# Shaping a minibinder for a phage gp6-like head-tail connector protein

The target is a phage gp6-like head-tail connector protein from a Caldilineaceae bacterium.

Target sequence: MILTTITAPAELAVSVAEAKAHSYISTDDEDALITSKLKTAISDVETLVGVALVTQTLEARWEEWPEQGYLLLPRYPLVSVSSVKYTDSAGTEQTWSSDNYAGDVYSEPGRIWLNFGCSWPTARLRPGPSIAVRYVAGFGDAEDVPDALKSAVLLFFGDLYEHREQTVLQPGVTKATEDAAKRLIHNWRRW

Starting binder sequence: SKEELEKVKKEVIEKVKEVVEKADPRYKELLEKFFENFKKQVEKAKDPEKLSKDFEEYLKNIMGR

Computed backbone of the complex, before any changes:
């Protein structure tokens, strides 16, 4: 399964101003660096938790249809399914009618499932990741992002900012920072 | 008989409607979509009782637990 961003979120889940306030940064001279580290922190939290923070359009690709009647769509929460397409063995891209499936926006992760009485397409697929699902995921605007997730972003940002001048033997945030973020998320997570 | 089949179709639709109404309210809009599609299938069904049983199992597998 390959996941790509089709339409990036319109804004950062946590603003540069919020990041500066969190880390006691008073200068405007580092805004490009801060933005870079903040984008990394946001991406790391999205990957760690399996969420899309600010609403964005994603595309997931597979090489074959599942045996079960559903496909999991990474990045909670699913907002809507935009399209399901596949490329047949003749190289023709087919749009699979939305009458065949429904989006489950309630589960974590969200999913597409077959409507009652429907089956996956039987056409022979072109080799490679020929199945493409395009969908919208996210909590909304930055103000709609749960505070626990924003706090996790700020923890990751603080770690990345503090280590900006050091030689790093391991990429990303420290284990201690990751564990602290997981504790914040534990109380937020819907079970 | 055609009349017996139409009576069974109506009875099946009413019974399944109650199942849908008792299901998890979080899925209300999705369940209404599934029920409308189910009613269209019952209208053309040769064995509405089997279709109804299959639909109830489908709902249990995706919503139920």
């Amino acid at each position: 399964m390959i996941l790509t961003t089709i339409t990036a979120p319109a804004e950062l889940a946590v603003s540069v101003a919020e990041a500066k306030a969190h880390s006691y940064i008073s200068t405007d001279d580092e805004d490009a660096l801060i933005t870079s580290k903040l984008k990394t922190a946001i991406s790391d939290v999205e990957t760690l938790v399996g969420v899309a923070l600010v609403t964005q359009t994603l595309e997931a690709r597979w090489e074959e249809w599942p045996e079960q009647g559903y496909l999991l769509l990474p990045r909670y929460p699913l907002v809507s399914v935009s399209s399901v397409k596949y490329t047949d063995s003749a190289g023709t891209e087919q749009t699979w009618s939305s009458d065949n499936y429904a989006g489950d926006v309630y589960s974590e992760p969200g999913r597409i499932w077959l409507n009652f009485g429907c089956s996956w397409p039987t056409a022979r697929l072109r080799p490679g990741p020929s199945i493409a699902v395009r969908y919208v995921a996210g909590f909304g605007d930055a103000e709609d992002v749960p505070d626990a997730l924003k706090s996790a972003v700020l923890l990751f940002f603080g770690d990345l900012y503090e280590h900006r001048e050091q030689t790093v033997l391991q990429p990303g945030v420290t284990k201690a920072t990751e564990d602290a973020a997981k504790r914040l998320i534990h109380n937020w997570r819907r079970w | 008989s055609k009349e017996e089949l139409e009576k069974v179709k109506k009875e099946v639709i009413e019974k399944v409607k109650e199942v849908v109404e008792k299901a998890d309210p979080r899925y209300k809009e999705l369940l209404e979509k599934f029920f409308e599609n189910f009613k269209k299938q019952v209208e053309k069904a040769k064995d509405p009782e089997k279709l109804s049983k299959d639909f109830e199992e489908y709902l249990k597998n995706i919503m139920g637990r």

All structures and binding changes here come from computed predictions for each variant, not from measurements.

## The binder's second and third helices

What happens when the binder's leucine 30 goes to glutamine and its tyrosine 58 to phenylalanine? The pair is expected to hurt. Originally, Leu30 in helix 2 rests on target Trp113, while Tyr58 in helix 3 hydrogen-bonds to the backbone of target Leu114 and Phe116. The variant has no reliable docking position. Either the added polarity or the missing hydroxyl could be responsible.

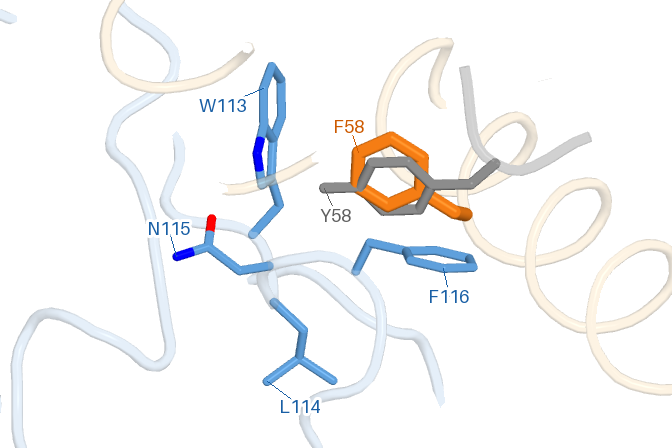
Tyrosine 58 to phenylalanine beside target Trp113, Leu114, Asn115 and Phe116, with the old side chain gray, the new one orange and target residues blue. In every panel, a dashed line is a polar contact in that particular model; the text follows the consensus of the predictions, so the two can differ.

What about tyrosine 27 to lysine with glutamine 41 to methionine? This variant is predicted to be harmful, and its placement is uncertain. Lysine removes a ring that lies against target Tyr106, and methionine cannot reproduce Gln41's hydrogen bond to the target's Phe116 backbone. The two effects cannot be separated.

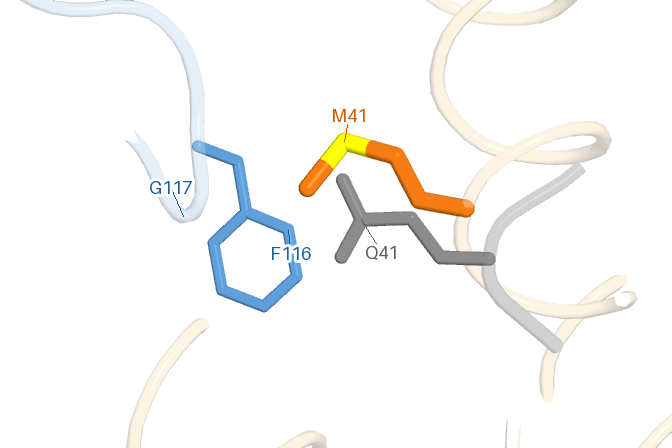
Glutamine 41 to methionine, laid onto the earlier pose near target Phe116 and Gly117.

How does glutamate 29 to proline fare in helix 2? It is expected to help, and the variant becomes the incumbent, the best design so far. Glu29 has no consistent partner, whereas proline meets target Tyr106, and binder Leu30 gains contact with target Asp104. Proline rings often pack well against aromatics, which may explain the benefit.

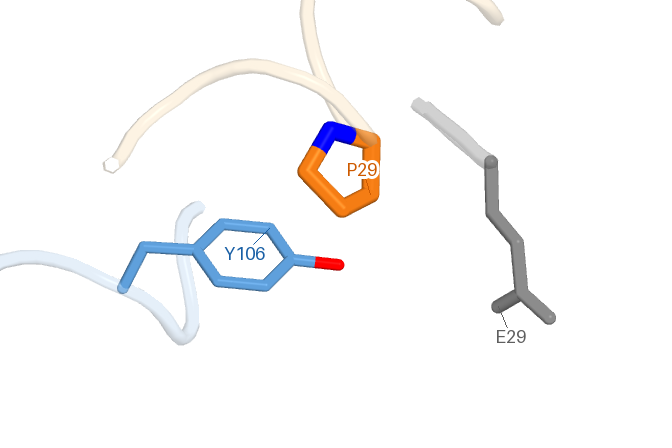
Glutamate 29 to proline beside target Tyr106.

Suppose helix 3 takes aspartate 54 to glutamate and tyrosine 58 to glutamine? Together they are predicted to be very helpful, and both join the incumbent. Both positions still touch target Phe116, and Gln58 keeps the hydrogen bond to the Leu114 backbone while giving up the one to Phe116.

Elsewhere, binder Leu30 gains packing on target Ala102 and Trp113, and binder Lys33 bonds to the target's Ser98 backbone. Pro29 leaves target Tyr106, and hydrogen bonds to target Ser107 and Arg111 disappear. The binder may be settling into a better fit, though neither substitution can be credited alone.

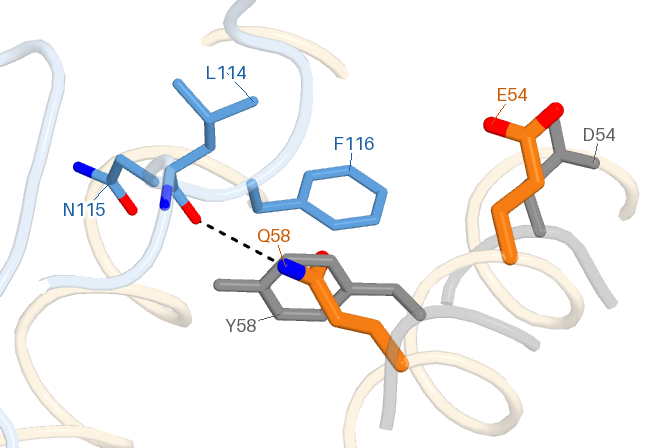
Tyrosine 58 to glutamine and aspartate 54 to glutamate near target Leu114, Asn115 and Phe116.

## The face of helix 2

What follows from lysine 33 to tryptophan? The substitution is expected to hurt badly. Lys33 lies across target Ala102 and hydrogen-bonds to the backbone of Ser98 and Tyr101. A rigid indole probably cannot copy that flexible reach, and no dependable binding arrangement emerges.

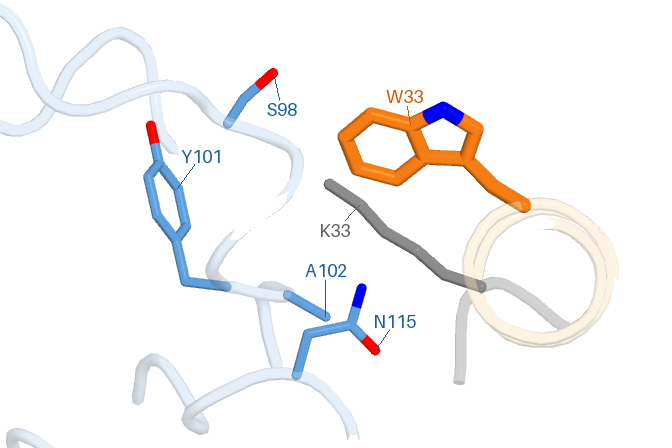
Lysine 33 to tryptophan, laid onto the earlier pose near target Ser98, Tyr101, Ala102 and Asn115.

And tyrosine 27 to histidine? It is predicted to be very harmful, leaving the binder without a clear placement. Histidine's smaller, polar ring may be a poor replacement for tyrosine against target Tyr106, a reading consistent with the earlier Lys27 variant.

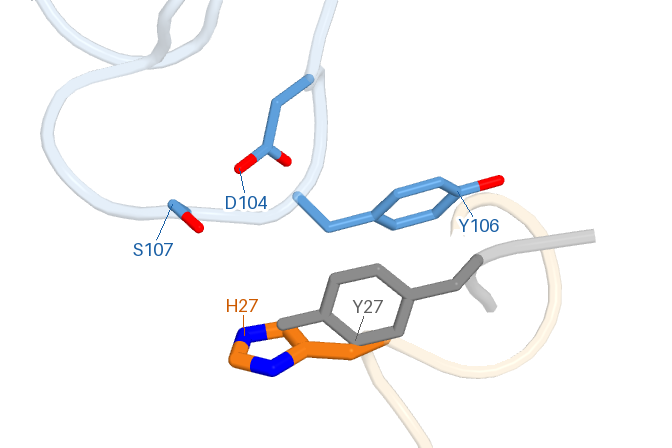
Tyrosine 27 to histidine near target Asp104, Tyr106 and Ser107.

How does the interface take leucine 30 to phenylalanine? A strongly harmful effect is predicted. Leu30 sits against target Ala102 and Trp113, but with phenylalanine the docking becomes uncertain. Both side chains are hydrophobic, so shape probably matters here.

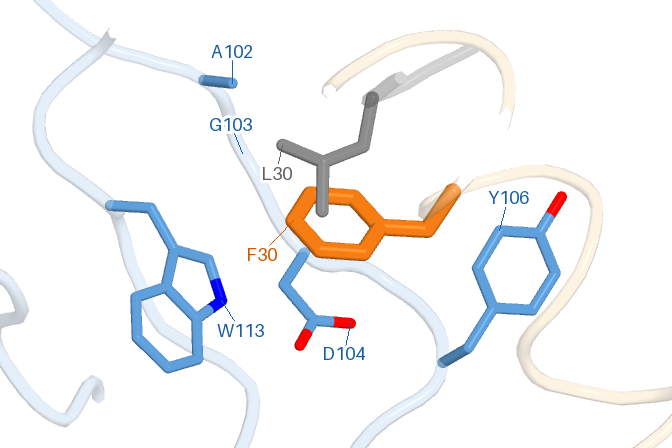
Leucine 30 to phenylalanine near target Ala102, Gly103, Asp104, Tyr106 and Trp113.

## Around the target's Phe116 and Trp113

Does leucine 51 to methionine in helix 3 make a difference? It is predicted to be harmless but no improvement, so the incumbent keeps leucine. Either side chain touches target Phe116, suggesting some latitude in hydrophobic shape. Binder Gln41 also picks up target Gly117, without evident benefit.

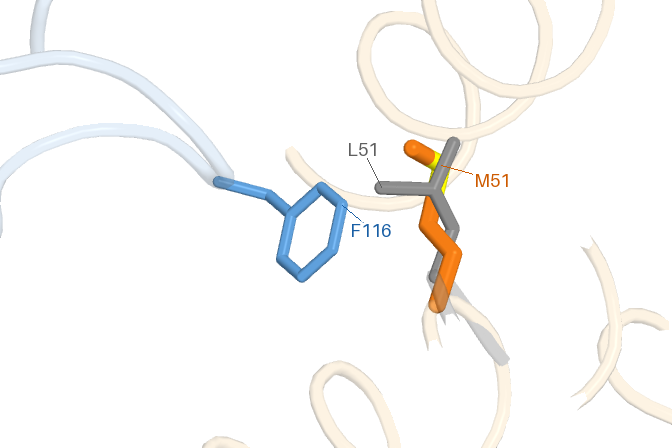
Leucine 51 to methionine beside target Phe116.

What comes of phenylalanine 34 to histidine in helix 2? This is expected to hurt greatly. Phe34 spans target Ala102 and the stretch from Trp113 to Phe116. Histidine packs only against Asn115, although it adds a hydrogen bond to the Phe116 backbone. That bond apparently cannot repay the loss of broad nonpolar coverage.

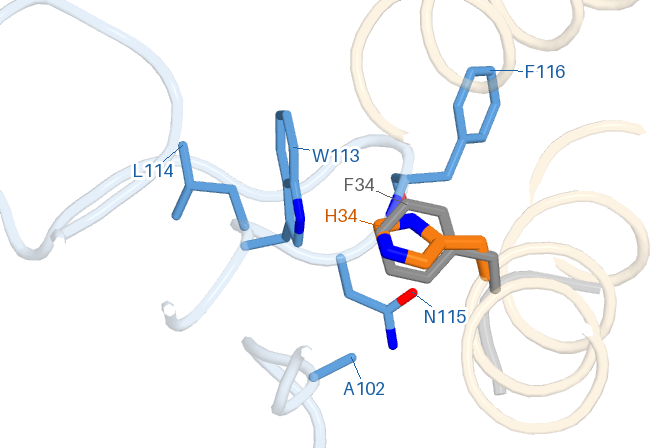
Phenylalanine 34 to histidine near target Ala102, Trp113, Leu114, Asn115 and Phe116.

What does isoleucine 62 to alanine do, late in helix 3? It is predicted to be very harmful. Alanine still touches target Trp113, while binder Phe34 loses contact with target Phe116. A lone methyl group may cover too little of the tryptophan.

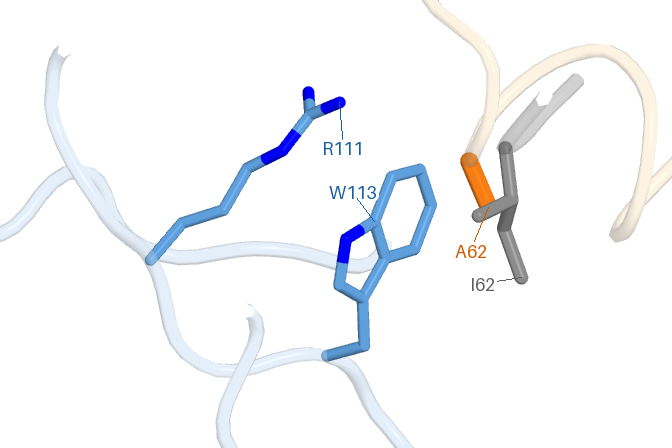
Isoleucine 62 to alanine near target Arg111 and Trp113.

Back in helix 2, how about leucine 30 to tryptophan? It is expected to hurt severely, with no trustworthy pose for the complex. As with phenylalanine, a bulky ring seems ill suited to leucine's place against target Ala102 and Trp113.

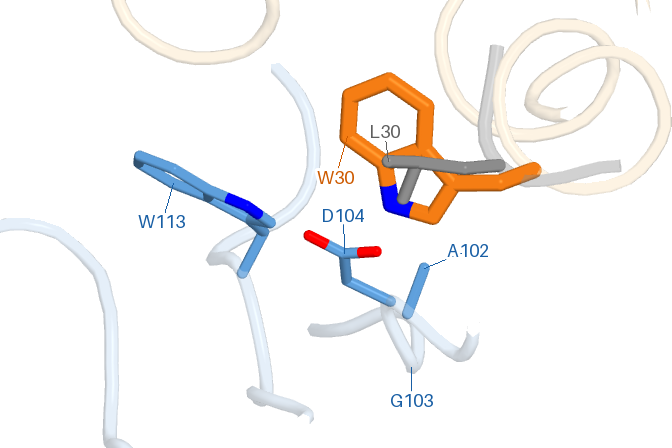
Leucine 30 to tryptophan near target Ala102, Gly103, Asp104 and Trp113.

And isoleucine 62 to valine? This is predicted to be helpful and enters the incumbent. Valine stays on target Trp113, and binder Asn61 now joins it there. Phe34 again loses target Phe116, so that loss alone cannot explain the alanine result. Perhaps valine keeps enough branched surface while letting the helix sit closer.

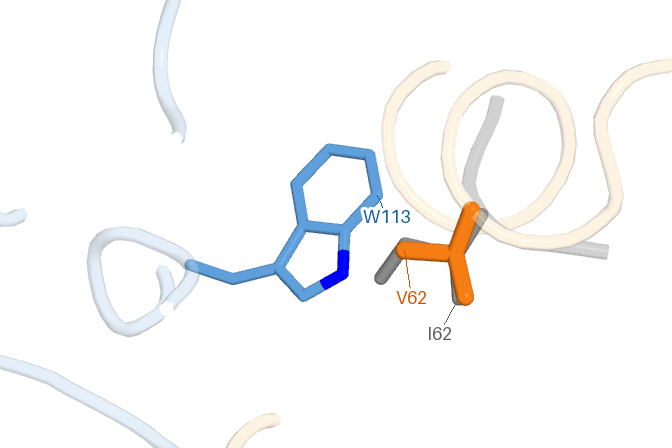
Isoleucine 62 to valine beside target Trp113.

What if leucine 30 to methionine accompanies glutamate 54 to glycine? The combination is expected to hurt badly, and the binder cannot be placed with confidence. Methionine reshapes the contact with target Ala102, Asp104 and Trp113. Glycine removes a side chain from target Phe116 and may loosen helix 3. Either could be the cause.

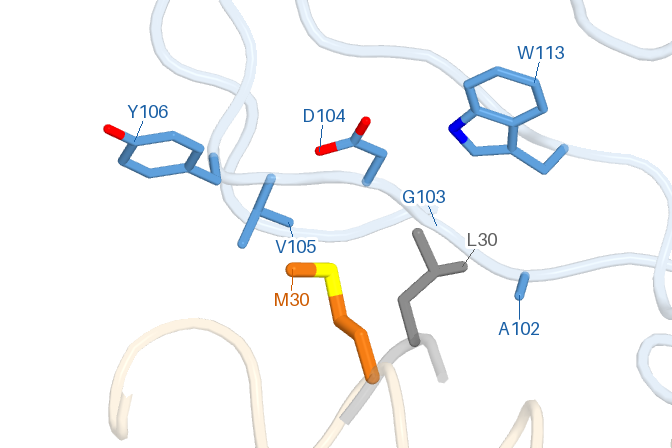
Leucine 30 to methionine, laid onto the earlier pose near target Ala102 through Tyr106 and Trp113.

How does asparagine 61 to methionine turn out in helix 3? The prediction is that it is very harmful. Asn61 touches target Trp113, but methionine finds no lasting partner. Binder Tyr27 shifts from target Tyr106 toward Asp104, Ser107 and Trp113, while binder Arg26 loses its hydrogen bond to Tyr106 and Asn37 leaves target Asn115. The longer side chain seems to disturb the wider fit.

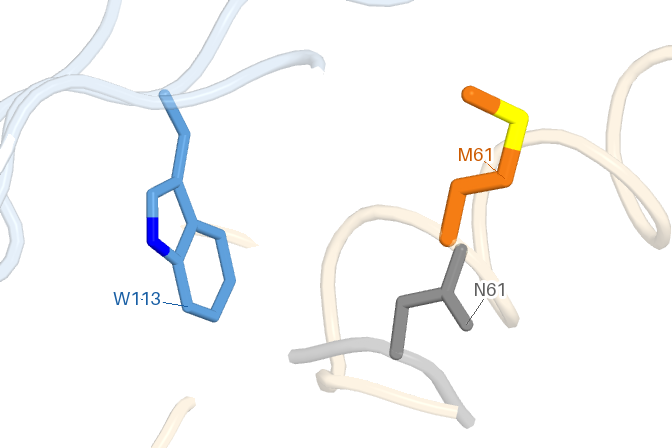
Asparagine 61 to methionine near target Trp113.

## The start of helix 2

What is the effect of arginine 26 to lysine? It is expected to hurt. Both side chains lie against target Tyr106, but only arginine hydrogen-bonds to it. Since the charge is unchanged, arginine's reach and bonding geometry probably matter.

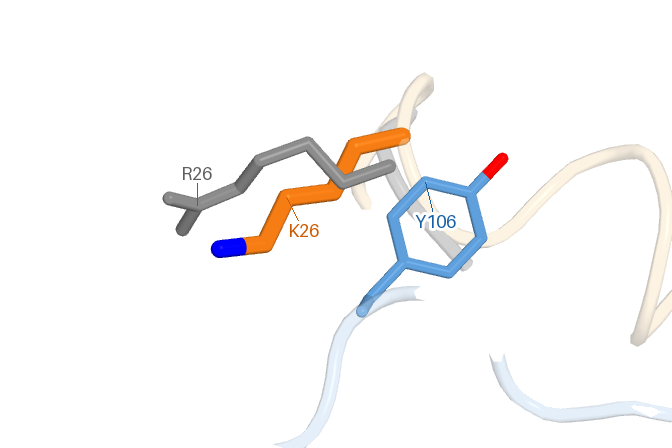
Arginine 26 to lysine beside target Tyr106.

And lysine 28 to arginine? It is predicted to be harmless, with no real gain, so the incumbent stands. Neither side chain engages the target consistently, which likely explains the indifference.

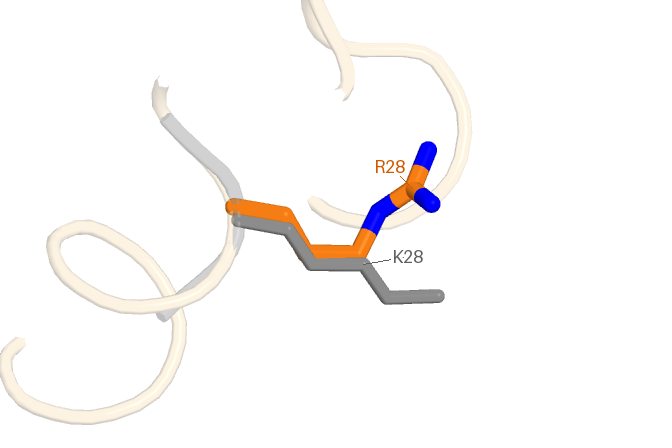
Lysine 28 to arginine, with no target residue close enough to be drawn.

## What the target asks of a binder

The best design carries glutamate 29 to proline, aspartate 54 to glutamate, tyrosine 58 to glutamine and isoleucine 62 to valine. It is predicted to bind far better than the start, with a confidently modelled interface.

Final binder sequence: SKEELEKVKKEVIEKVKEVVEKADPRYKPLLEKFFENFKKQVEKAKDPEKLSKEFEEQLKNVMGR

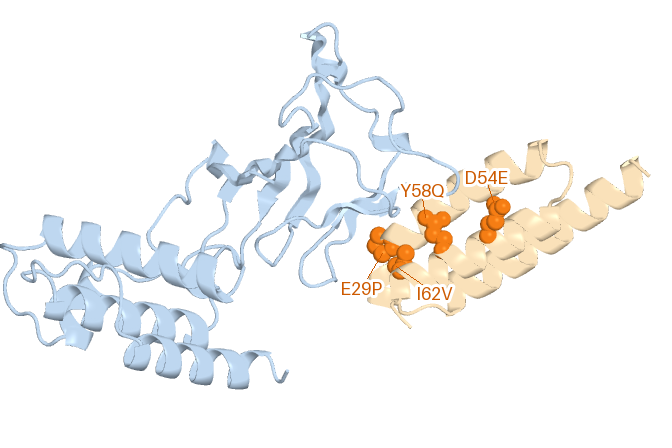
The final complex, with the target pale blue, the binder pale orange and side chains that differ from the start as orange spheres.

The predictions favor covering the target's aromatic side chains while hydrogen-bonding to its exposed backbone. At target Tyr106, they prefer binder Arg26 and Tyr27, with proline at 29. Around target Trp113, they favor leucine at 30, a nonpolar ring at 34, compact asparagine at 61 and valine at 62.

Target Phe116 is surrounded by binder Phe38, Gln41, Leu51, Glu54, Phe55 and Gln58, with methionine tolerated at 51 and the benefit of Glu54 and Gln58 seen only as a pair. Binder Lys33, Asn37, Gln41 and Gln58 supply the bonds to target backbone.

The predictions argue against large rings at 30 or 33, histidine at 27 or 34, lysine at 26, methionine at 61, and trimming 62 down to alanine.